Mutating a nanobody against an Xcc1710-like domain

The target is an Xcc1710-like domain-containing protein from a Rhodospirillaceae bacterium. The site combines two helical stretches, which present both hydrophobic and polar side chains, with a charged loop and a nearby strand arginine.

Target sequence: MEITPLVPENRQIVQSYGIGRFKVSQIEYESSIIVLPLRTLSWAVKALNDINYQNLAPILEEDTKIDILLIGCGKSMQLLPRDFSERWRQNSVAVDVMDTGAACRTYNILSAEGRRVAAALIALD

Starting nanobody (VHH): QVQLVESGGGLVQAGGSLRLSCGASGTISSFYGMGWYRQASGKQRELVASIFPGDLIIYADSVKGRFTISRDNAKNTVYLQMNSLKPEDTAVYYCKARRNGDDYRENYWGQGTQVTVSS

In silico complex, binder last:
């Protein structure tokens, strides 16, 4: 008998997103958020240019190791400074930037595959 | 077995400076990050500063511009330079080190060193 692998109870699933809001694992948020492997946090960042190492501290301080950080940068794709990704790579975190909707979908896929992924999602305005 | 040994605490007048050191004993080839936390009497322990690979540094807002964290990788030692000290900086300061495990990070704490800033 083959036993189907169970998804951990705390695994986060981005269920929906909209203007100024997200729904993650039955909980509604009215702000930008950071979705970690086993929990979700409200996030004060409202624009890509406001992102820095300080407001992404949860990625570095989370007890679950994070291999992949998705950044949802709002409605349309934008670029981060070149050395930003290198500093994260030195911490064994691969950073990828995309629009917020794409980041939500990509997070769910990678999380379901058992990857250690986090998503920092700027809310749509 | 890893042990963290803090030093450099003490009594200082407001406006003064102190330098904390935290060294790790034992074999330590894989610390992910090191940092300082503090706990004032009757309050929750709070982050003061952390340093991660690539010199990625995080400070609490209350200490930015006054405190500087640094490390010496050859000695597996982290330092906290505390300048322009204020009475509200009075607390027990704890060293924290983190090591990567398989799926999660292991935390190690020192026993703490008292810092007292008199007015």
């Amino acid at each position: 008998m083959e036993i189907t692998p169970l998804v951990p109870e705390n695994r986060q699933i981005v269920q929906s997103y909209g203007i100024g809001r997200f729904k993650v694992s039955q909980i509604e948020y009215e702000s930008s958020i950071i979705v970690l492997p086993l929990r979700t946090l409200s996030w004060a960042v409202k624009a890509l240019n406001d992102i820095n190492y300080q407001n992404l501290a949860p990625i570095l301080e989370e007890d679950t190791k994070i291999d992949i950080l998705l950044i949802g940068c709002g409605k349309s794709m934008q670029l981060l400074p070149r050395d930003f990704s290198e500093r994260w790579r030195q911490n064994s975190v691969a950073v990828d930037v995309m629009d917020t909707g794409a980041a939500c979908r990509t997070y769910n896929i990678l999380s379901a595959e058992g990857r250690r992924v986090a998503a920092a999602l700027i809310a749509l305005d | 077995q890893v042990q963290l040994v803090e030093s450099g605490g003490g009594l200082v007048q407001a406006g003064g400076s102190l330098r904390l050191s935290c060294g790790a004993s034992g074999t330590i080839s894989s610390f992910y990050g090191m940092g300082w936390y503090r706990q004032a009497s009757g309050k929750q322990r709070e982050l003061v500063a952390s340093i991660f690979p690539g010199d990625l540094i995080i400070y609490a807002d209350s200490v930015k511009g006054r405190f500087t964290i640094s490390r010496d990788n050859a000695k597996n030692t982290v330092y906290l330079q505390m300048n322009s000290l204020k009475p509200e900086d009075t607390a027990v300061y704890y060293c924290k080190a983190r090591r990567n495990g398989d799926d999660y990070r292991e935390n190690y704490w020192g026993q703490g060193t008292q810092v007292t800033v008199s007015s």

Every statement about binding here rests on a prediction, and the structures too are computed rather than measured. Residues are numbered sequentially along each chain, not by an antibody scheme. All mutations are in the binder, and each trial is built on and compared with the incumbent, the best design so far.

1. The mutations are R98→N and G101→E, both in CDR3. R98 hydrogen-bonds to the backbone of target L60, E61 and E62 and forms a salt bridge with target D63, while the G101 backbone bonds to target K65. With both in place, predicted binding falls, so the starting design stays. N98 has no steady contact, and E101 only grazes target K65. Asparagine probably lacks the reach and charge to engage this acidic stretch, though E101 may share the blame.

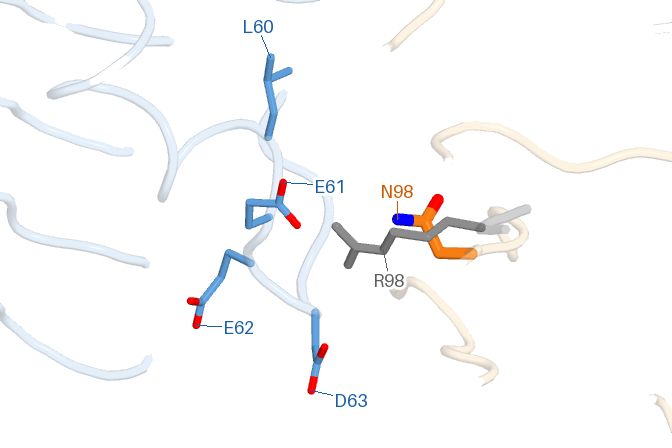
R98→N beside target L60, E61, E62 and D63, with the old side chain gray, the new one orange and target residues blue. Throughout, dashed lines are the polar contacts of just the one model drawn; the discussion ignores those that don't recur across predictions.

2. This trial pairs Y104→N with N107→Y in CDR3. Y104 rests against target T64, and N107 brushes target D63. What the pair does to modelled binding is weaken it, and it is dropped. Y107 gains packing and a hydrogen bond at target D63, but the T64 packing disappears and binder R98 loses its hold on target E61 and E62. Those losses seem to outweigh the gains.

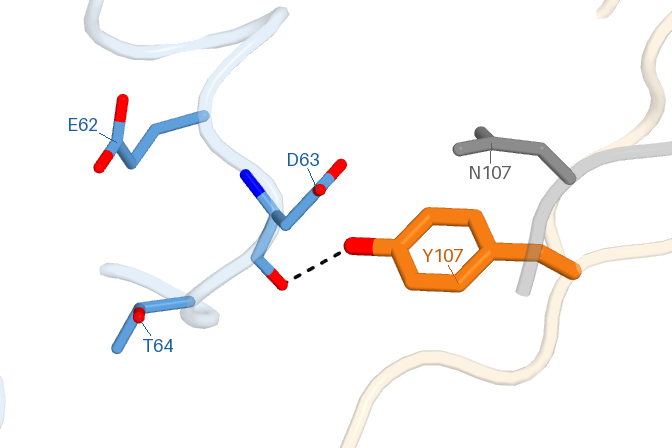
N107→Y beside target E62, D63 and T64.

3. L56→K changes a CDR2 leucine lying against target Y53 and L60, and Y104→E replaces the ring on target T64. For this variant, the interface is predicted to bind about the same, so the incumbent stays. K56 keeps the leucine's contacts and adds hydrogen bonds to target R87, Q90 and N91, while E104 bonds to the backbone of target T64. Lysine's long hydrocarbon stem plausibly stands in for leucine.

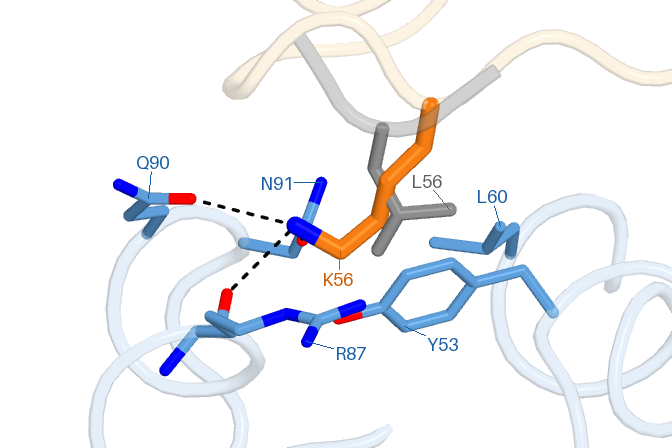
L56→K among target Y53, L60, R87, Q90 and N91.

4. Y32→L in CDR1 comes with D103→N in CDR3. Y32 touches target L60 and N91, and D103 forms a salt bridge with target R116. With these in place, computed binding stays about level, and neither is kept. L32 retains only the contact with target N91, and N103 hydrogen-bonds to target R116 while preserving a backbone pairing with target K65. The salt bridge looks dispensable.

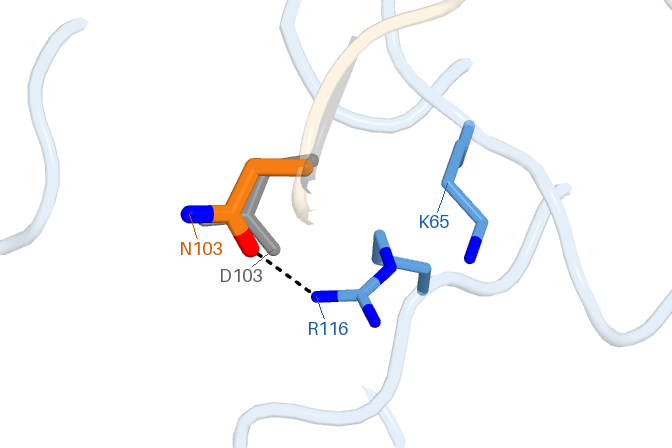
D103→N beside target K65 and R116.

5. F52→Y and G54→S both fall in CDR2, where F52 sits against target L60 and the G54 backbone bonds to target R87. Their predicted effect is to leave binding much as it is, and the incumbent remains. Y52 still covers target L60 and S54 bonds to target Q90, but backbone bonds to target R87 are lost. This looks like an even trade of polar contacts.

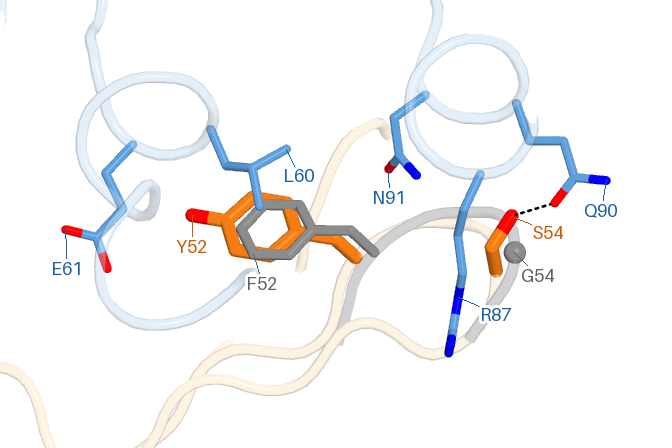
F52→Y and G54→S with target L60, E61, R87, Q90 and N91.

6. F52→I replaces the ring on target L60, and G101→W enlarges the glycine that bonds to target K65. This variant is predicted to bind far worse and is discarded. No reliable bound arrangement emerges, so contacts cannot explain the result. A branched side chain may cover the leucine poorly, or tryptophan may distort CDR3.

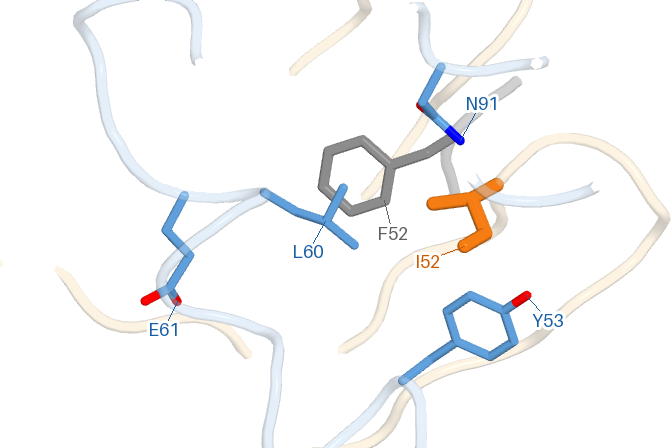
F52→I with target Y53, L60, E61 and N91.

7. Here F52→I joins G54→T, D102→E and R105→T. F52 and G54 meet target L60 and R87 respectively, the D102 backbone bonds to target K65 and R116, and R105 bonds to the backbone of target L60, E62 and D63. With all four in place, expected binding falls sharply, and none is kept. The nanobody cannot be placed with confidence. Losing the ring at binder position 52 is again a suspect, but only one of several.

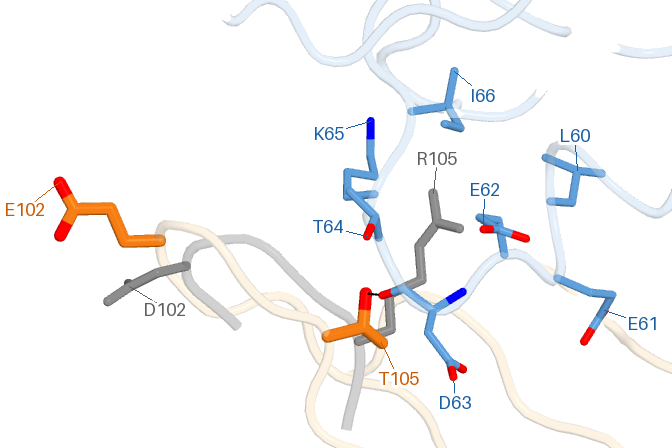
R105→T and D102→E along target residues L60 to I66.

8. F52→V and G101→R alter the residues that meet target L60 and K65 respectively. What they do to predicted binding is weaken it greatly, so the incumbent stands. The complex is again too uncertain to read. Every variant with a branched aliphatic residue at binder position 52 has fared badly, but so has every replacement of G101, and the effects cannot be separated.

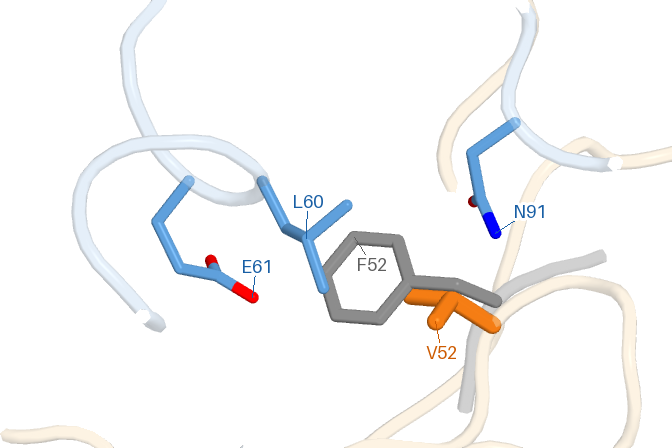
F52→V with target L60, E61 and N91.

9. F52→Y is now paired with L56→I. Both old residues touch target L60, and L56 also touches target Y53. For this variant, the modelled interface binds better, making it the incumbent. Y52 keeps its contact and adds packing and a hydrogen bond to target E61, while I56 meets target Y53, L60 and R87. Both appear to preserve hydrophobic cover while extending its edges. Since F52→Y brings no net gain in trial 5, the benefit may depend on isoleucine or on the combination.

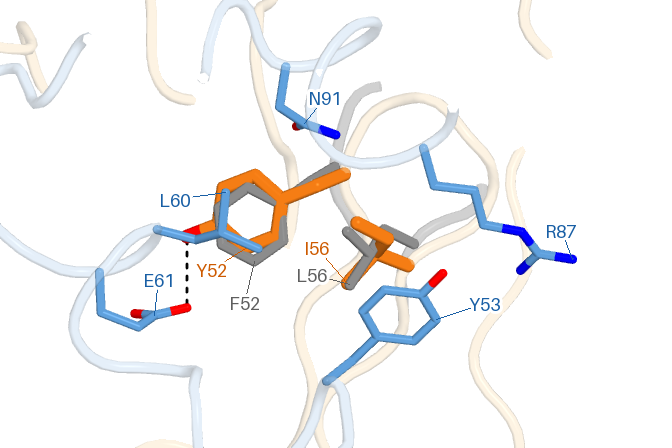
L56→I and F52→Y with target Y53, L60, E61, R87 and N91.

10. The mutations are G54→Y, I56→R, I58→R and R105→N. G54 bonds to target R87 and Q90, I56 lies against target Y53, L60 and R87, I58 touches target A57, and R105 bonds along the target backbone around E62. With these in place, computed binding falls steeply, and the set is rejected. There is no trustworthy structure to inspect. Placing arginines on a hydrophobic patch near target R87 is one plausible cause.

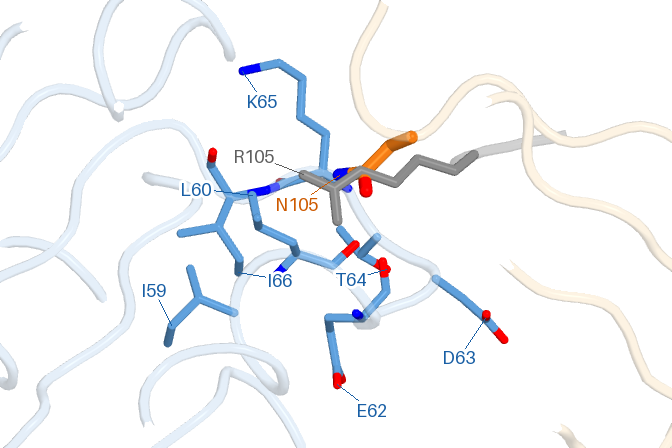
R105→N with target I59, L60 and E62 to I66.

11. P53→N and G54→A come with D102→E and D103→R. P53 touches target Q90 and N91, G54 bonds to target R87 and Q90, and both aspartates engage target R116, D103 through a salt bridge. What the set does to predicted binding is strengthen it, and all four carry forward. N53 bonds to the backbone of target Q90, and A54 nestles against target R87 and Q90. E102 and R103 keep their backbone bonds, but R103 puts a positive charge near target R116, and several hydrogen bonds to target E61 vanish. A closer CDR2 fit may compensate, though the contacts do not fully explain the gain.

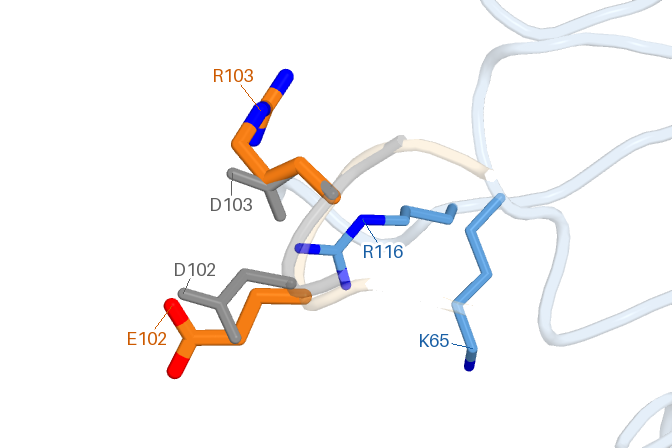
D103→R and D102→E beside target K65 and R116.

12. This trial makes Y52→F, N53→R, A54→G and I56→M in CDR2. Y52 touches target L60, N53 bonds to target Q90 and N91, A54 meets target R87 and Q90, and I56 meets target Y53 and R87. The variant is expected to bind worse and is set aside. M56 reaches further, to target L60 and W88, but the alanine packing and the asparagine's side-chain bond are gone, as is the salt bridge from binder R98 to target D63. Any of these losses could matter.

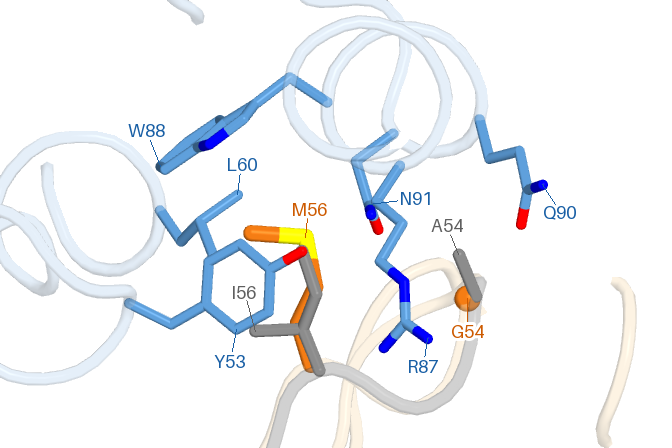
I56→M and A54→G among target Y53, L60, R87, W88, Q90 and N91.

13. I56→W enlarges the residue against target Y53 and R87, and Y104→H changes the ring on target T64. With both in place, modelled binding falls, leaving the incumbent unchanged. W56 spreads over target Y53, L60, R87 and W88, whereas H104 only skims the target loop. Either the lost T64 packing outweighs these additions, or tryptophan's bulk carries a cost that the contacts do not show; both are plausible.

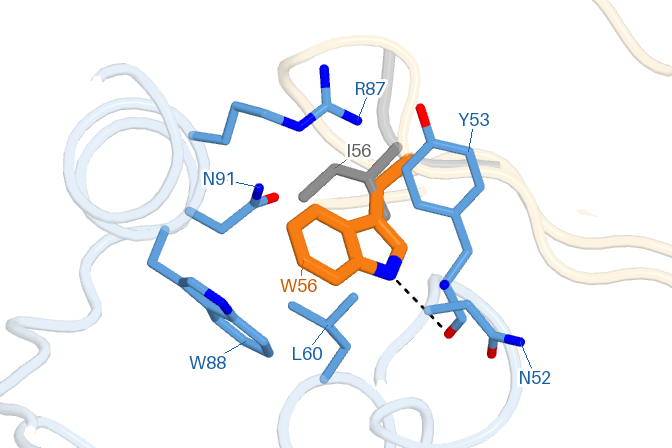
I56→W among target N52, Y53, L60, R87, W88 and N91.

14. R98→E and R105→S replace CDR3 arginines that bond to the target backbone between I59 and E62, with R98 also bridging to target D63. Their computed effect is to weaken binding greatly, and they are dropped. Both new residues make only glancing contact, and binder R103 loses its backbone pairing with target K65. Glutamate is probably repelled by the acidic stretch that arginine complements.

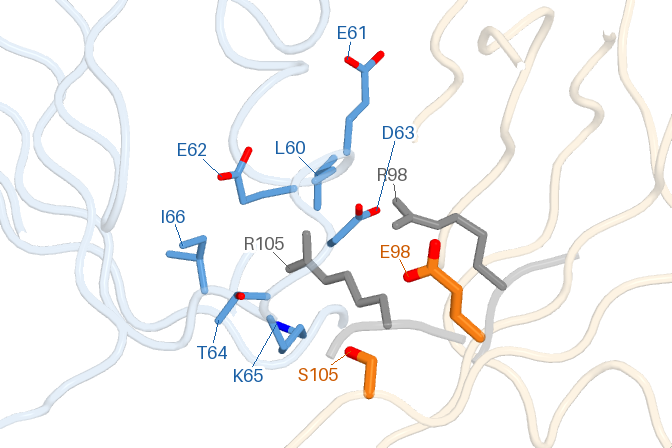
R105→S and R98→E along target residues L60 to I66.

15. R105→S now accompanies Y59→R, R103→S and N107→F. R105 bonds along the target backbone, the backbones of Y59 and R103 bond to target Q54 and K65 respectively, and N107 bonds to target D63. For this variant, the interface is predicted to bind about the same, so the incumbent holds. S105 makes little contact, R59 keeps its backbone bond, S103 bonds to target R116, and F107 leans on target D63. R105 thus seems replaceable here, which points toward R98→E or the double loss in trial 14, although the other mutations may be compensating.

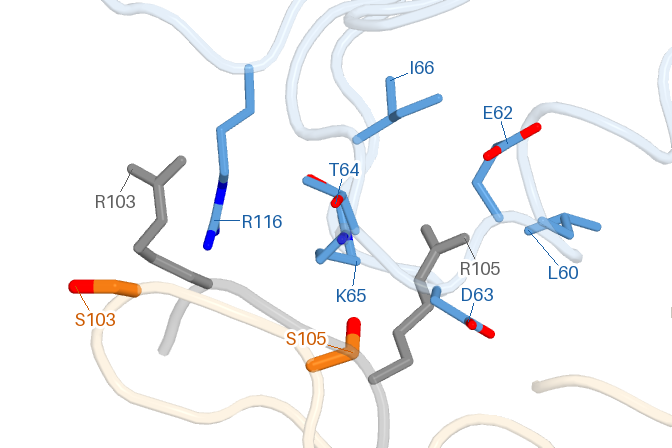
R105→S and R103→S with target L60, E62 to I66 and R116.

16. F31→L and Y32→L sit in CDR1. F31 has no steady target contact, while Y32 touches target L60 and N91 and bonds to the L60 backbone. With both leucines in place, predicted binding rises, giving a new incumbent. L31 remains out of steady contact and L32 touches only target N91. However, binder Y52 takes over the bond to target L60, and binder Y37 and S50 regain bonds to target E61. Smaller side chains may let their neighbours settle, though Y32→L gives no net gain alongside D103→N in trial 4.

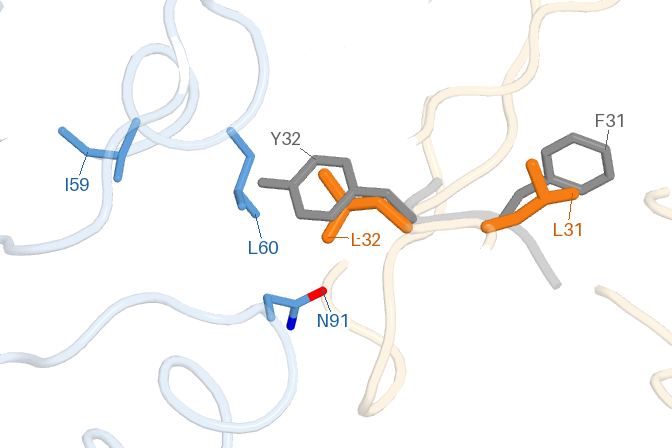
Y32→L and F31→L with target I59, L60 and N91.

17. A54→G removes the methyl group against target R87 and Q90, and R98→M replaces the arginine engaging target L60 to D63. What they do to expected binding is weaken it, and neither is kept. G54 makes only a backbone bond to target Q90, and M98 has no lasting contact. Methionine is long but lacks arginine's charge and hydrogen-bond donors, a likely cost alongside the lost alanine packing.

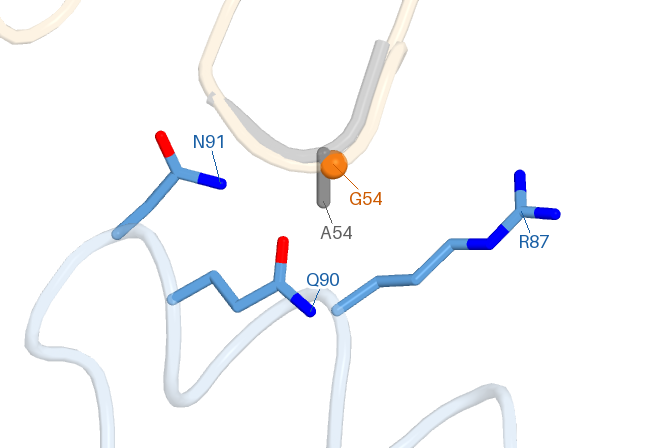
A54→G beside target R87, Q90 and N91.

The best design overall is the one from trial 16, carrying F31→L, Y32→L, F52→Y, P53→N, G54→A, L56→I, D102→E and D103→R. It is predicted to bind far better than the starting nanobody, with a confidently modelled interface.

Final sequence: QVQLVESGGGLVQAGGSLRLSCGASGTISSLLGMGWYRQASGKQRELVASIYNADIIIYADSVKGRFTISRDNAKNTVYLQMNSLKPEDTAVYYCKARRNGERYRENYWGQGTQVTVSS

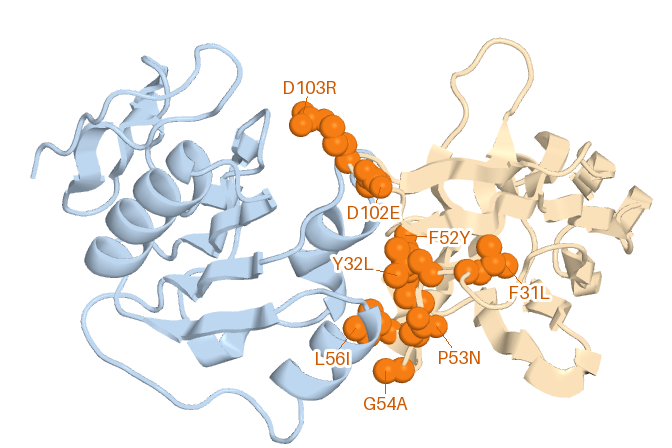
The whole final complex, with the target pale blue, the binder pale orange and side chains that differ from the start as orange spheres.

Against this target, the predictions favor a CDR2 that covers the hydrophobic patch of target Y53, A57 and L60. That means an aromatic ring at binder position 52, with tyrosine also able to bond to target E61, and medium-sized hydrophobic residues at 56 and 58. Asparagine at 53 and alanine at 54 suit the neighbouring target helix, and leucines at 31 and 32 are favored as a pair. All of these gains come from combined mutations, so none belongs to one residue.

In CDR3, the predictions favor arginine at 98 facing the target's acidic stretch, tyrosine at 104 against target T64, and backbone bonds to target K65 and R116. Charge at binder position 103 seems flexible, and R105 can be exchanged in at least one setting. The changes to avoid are those seen only in designs with weaker predicted binding: isoleucine or valine at 52, methionine or tryptophan at 56, arginines at both 56 and 58, and any tested replacement of R98 or G101.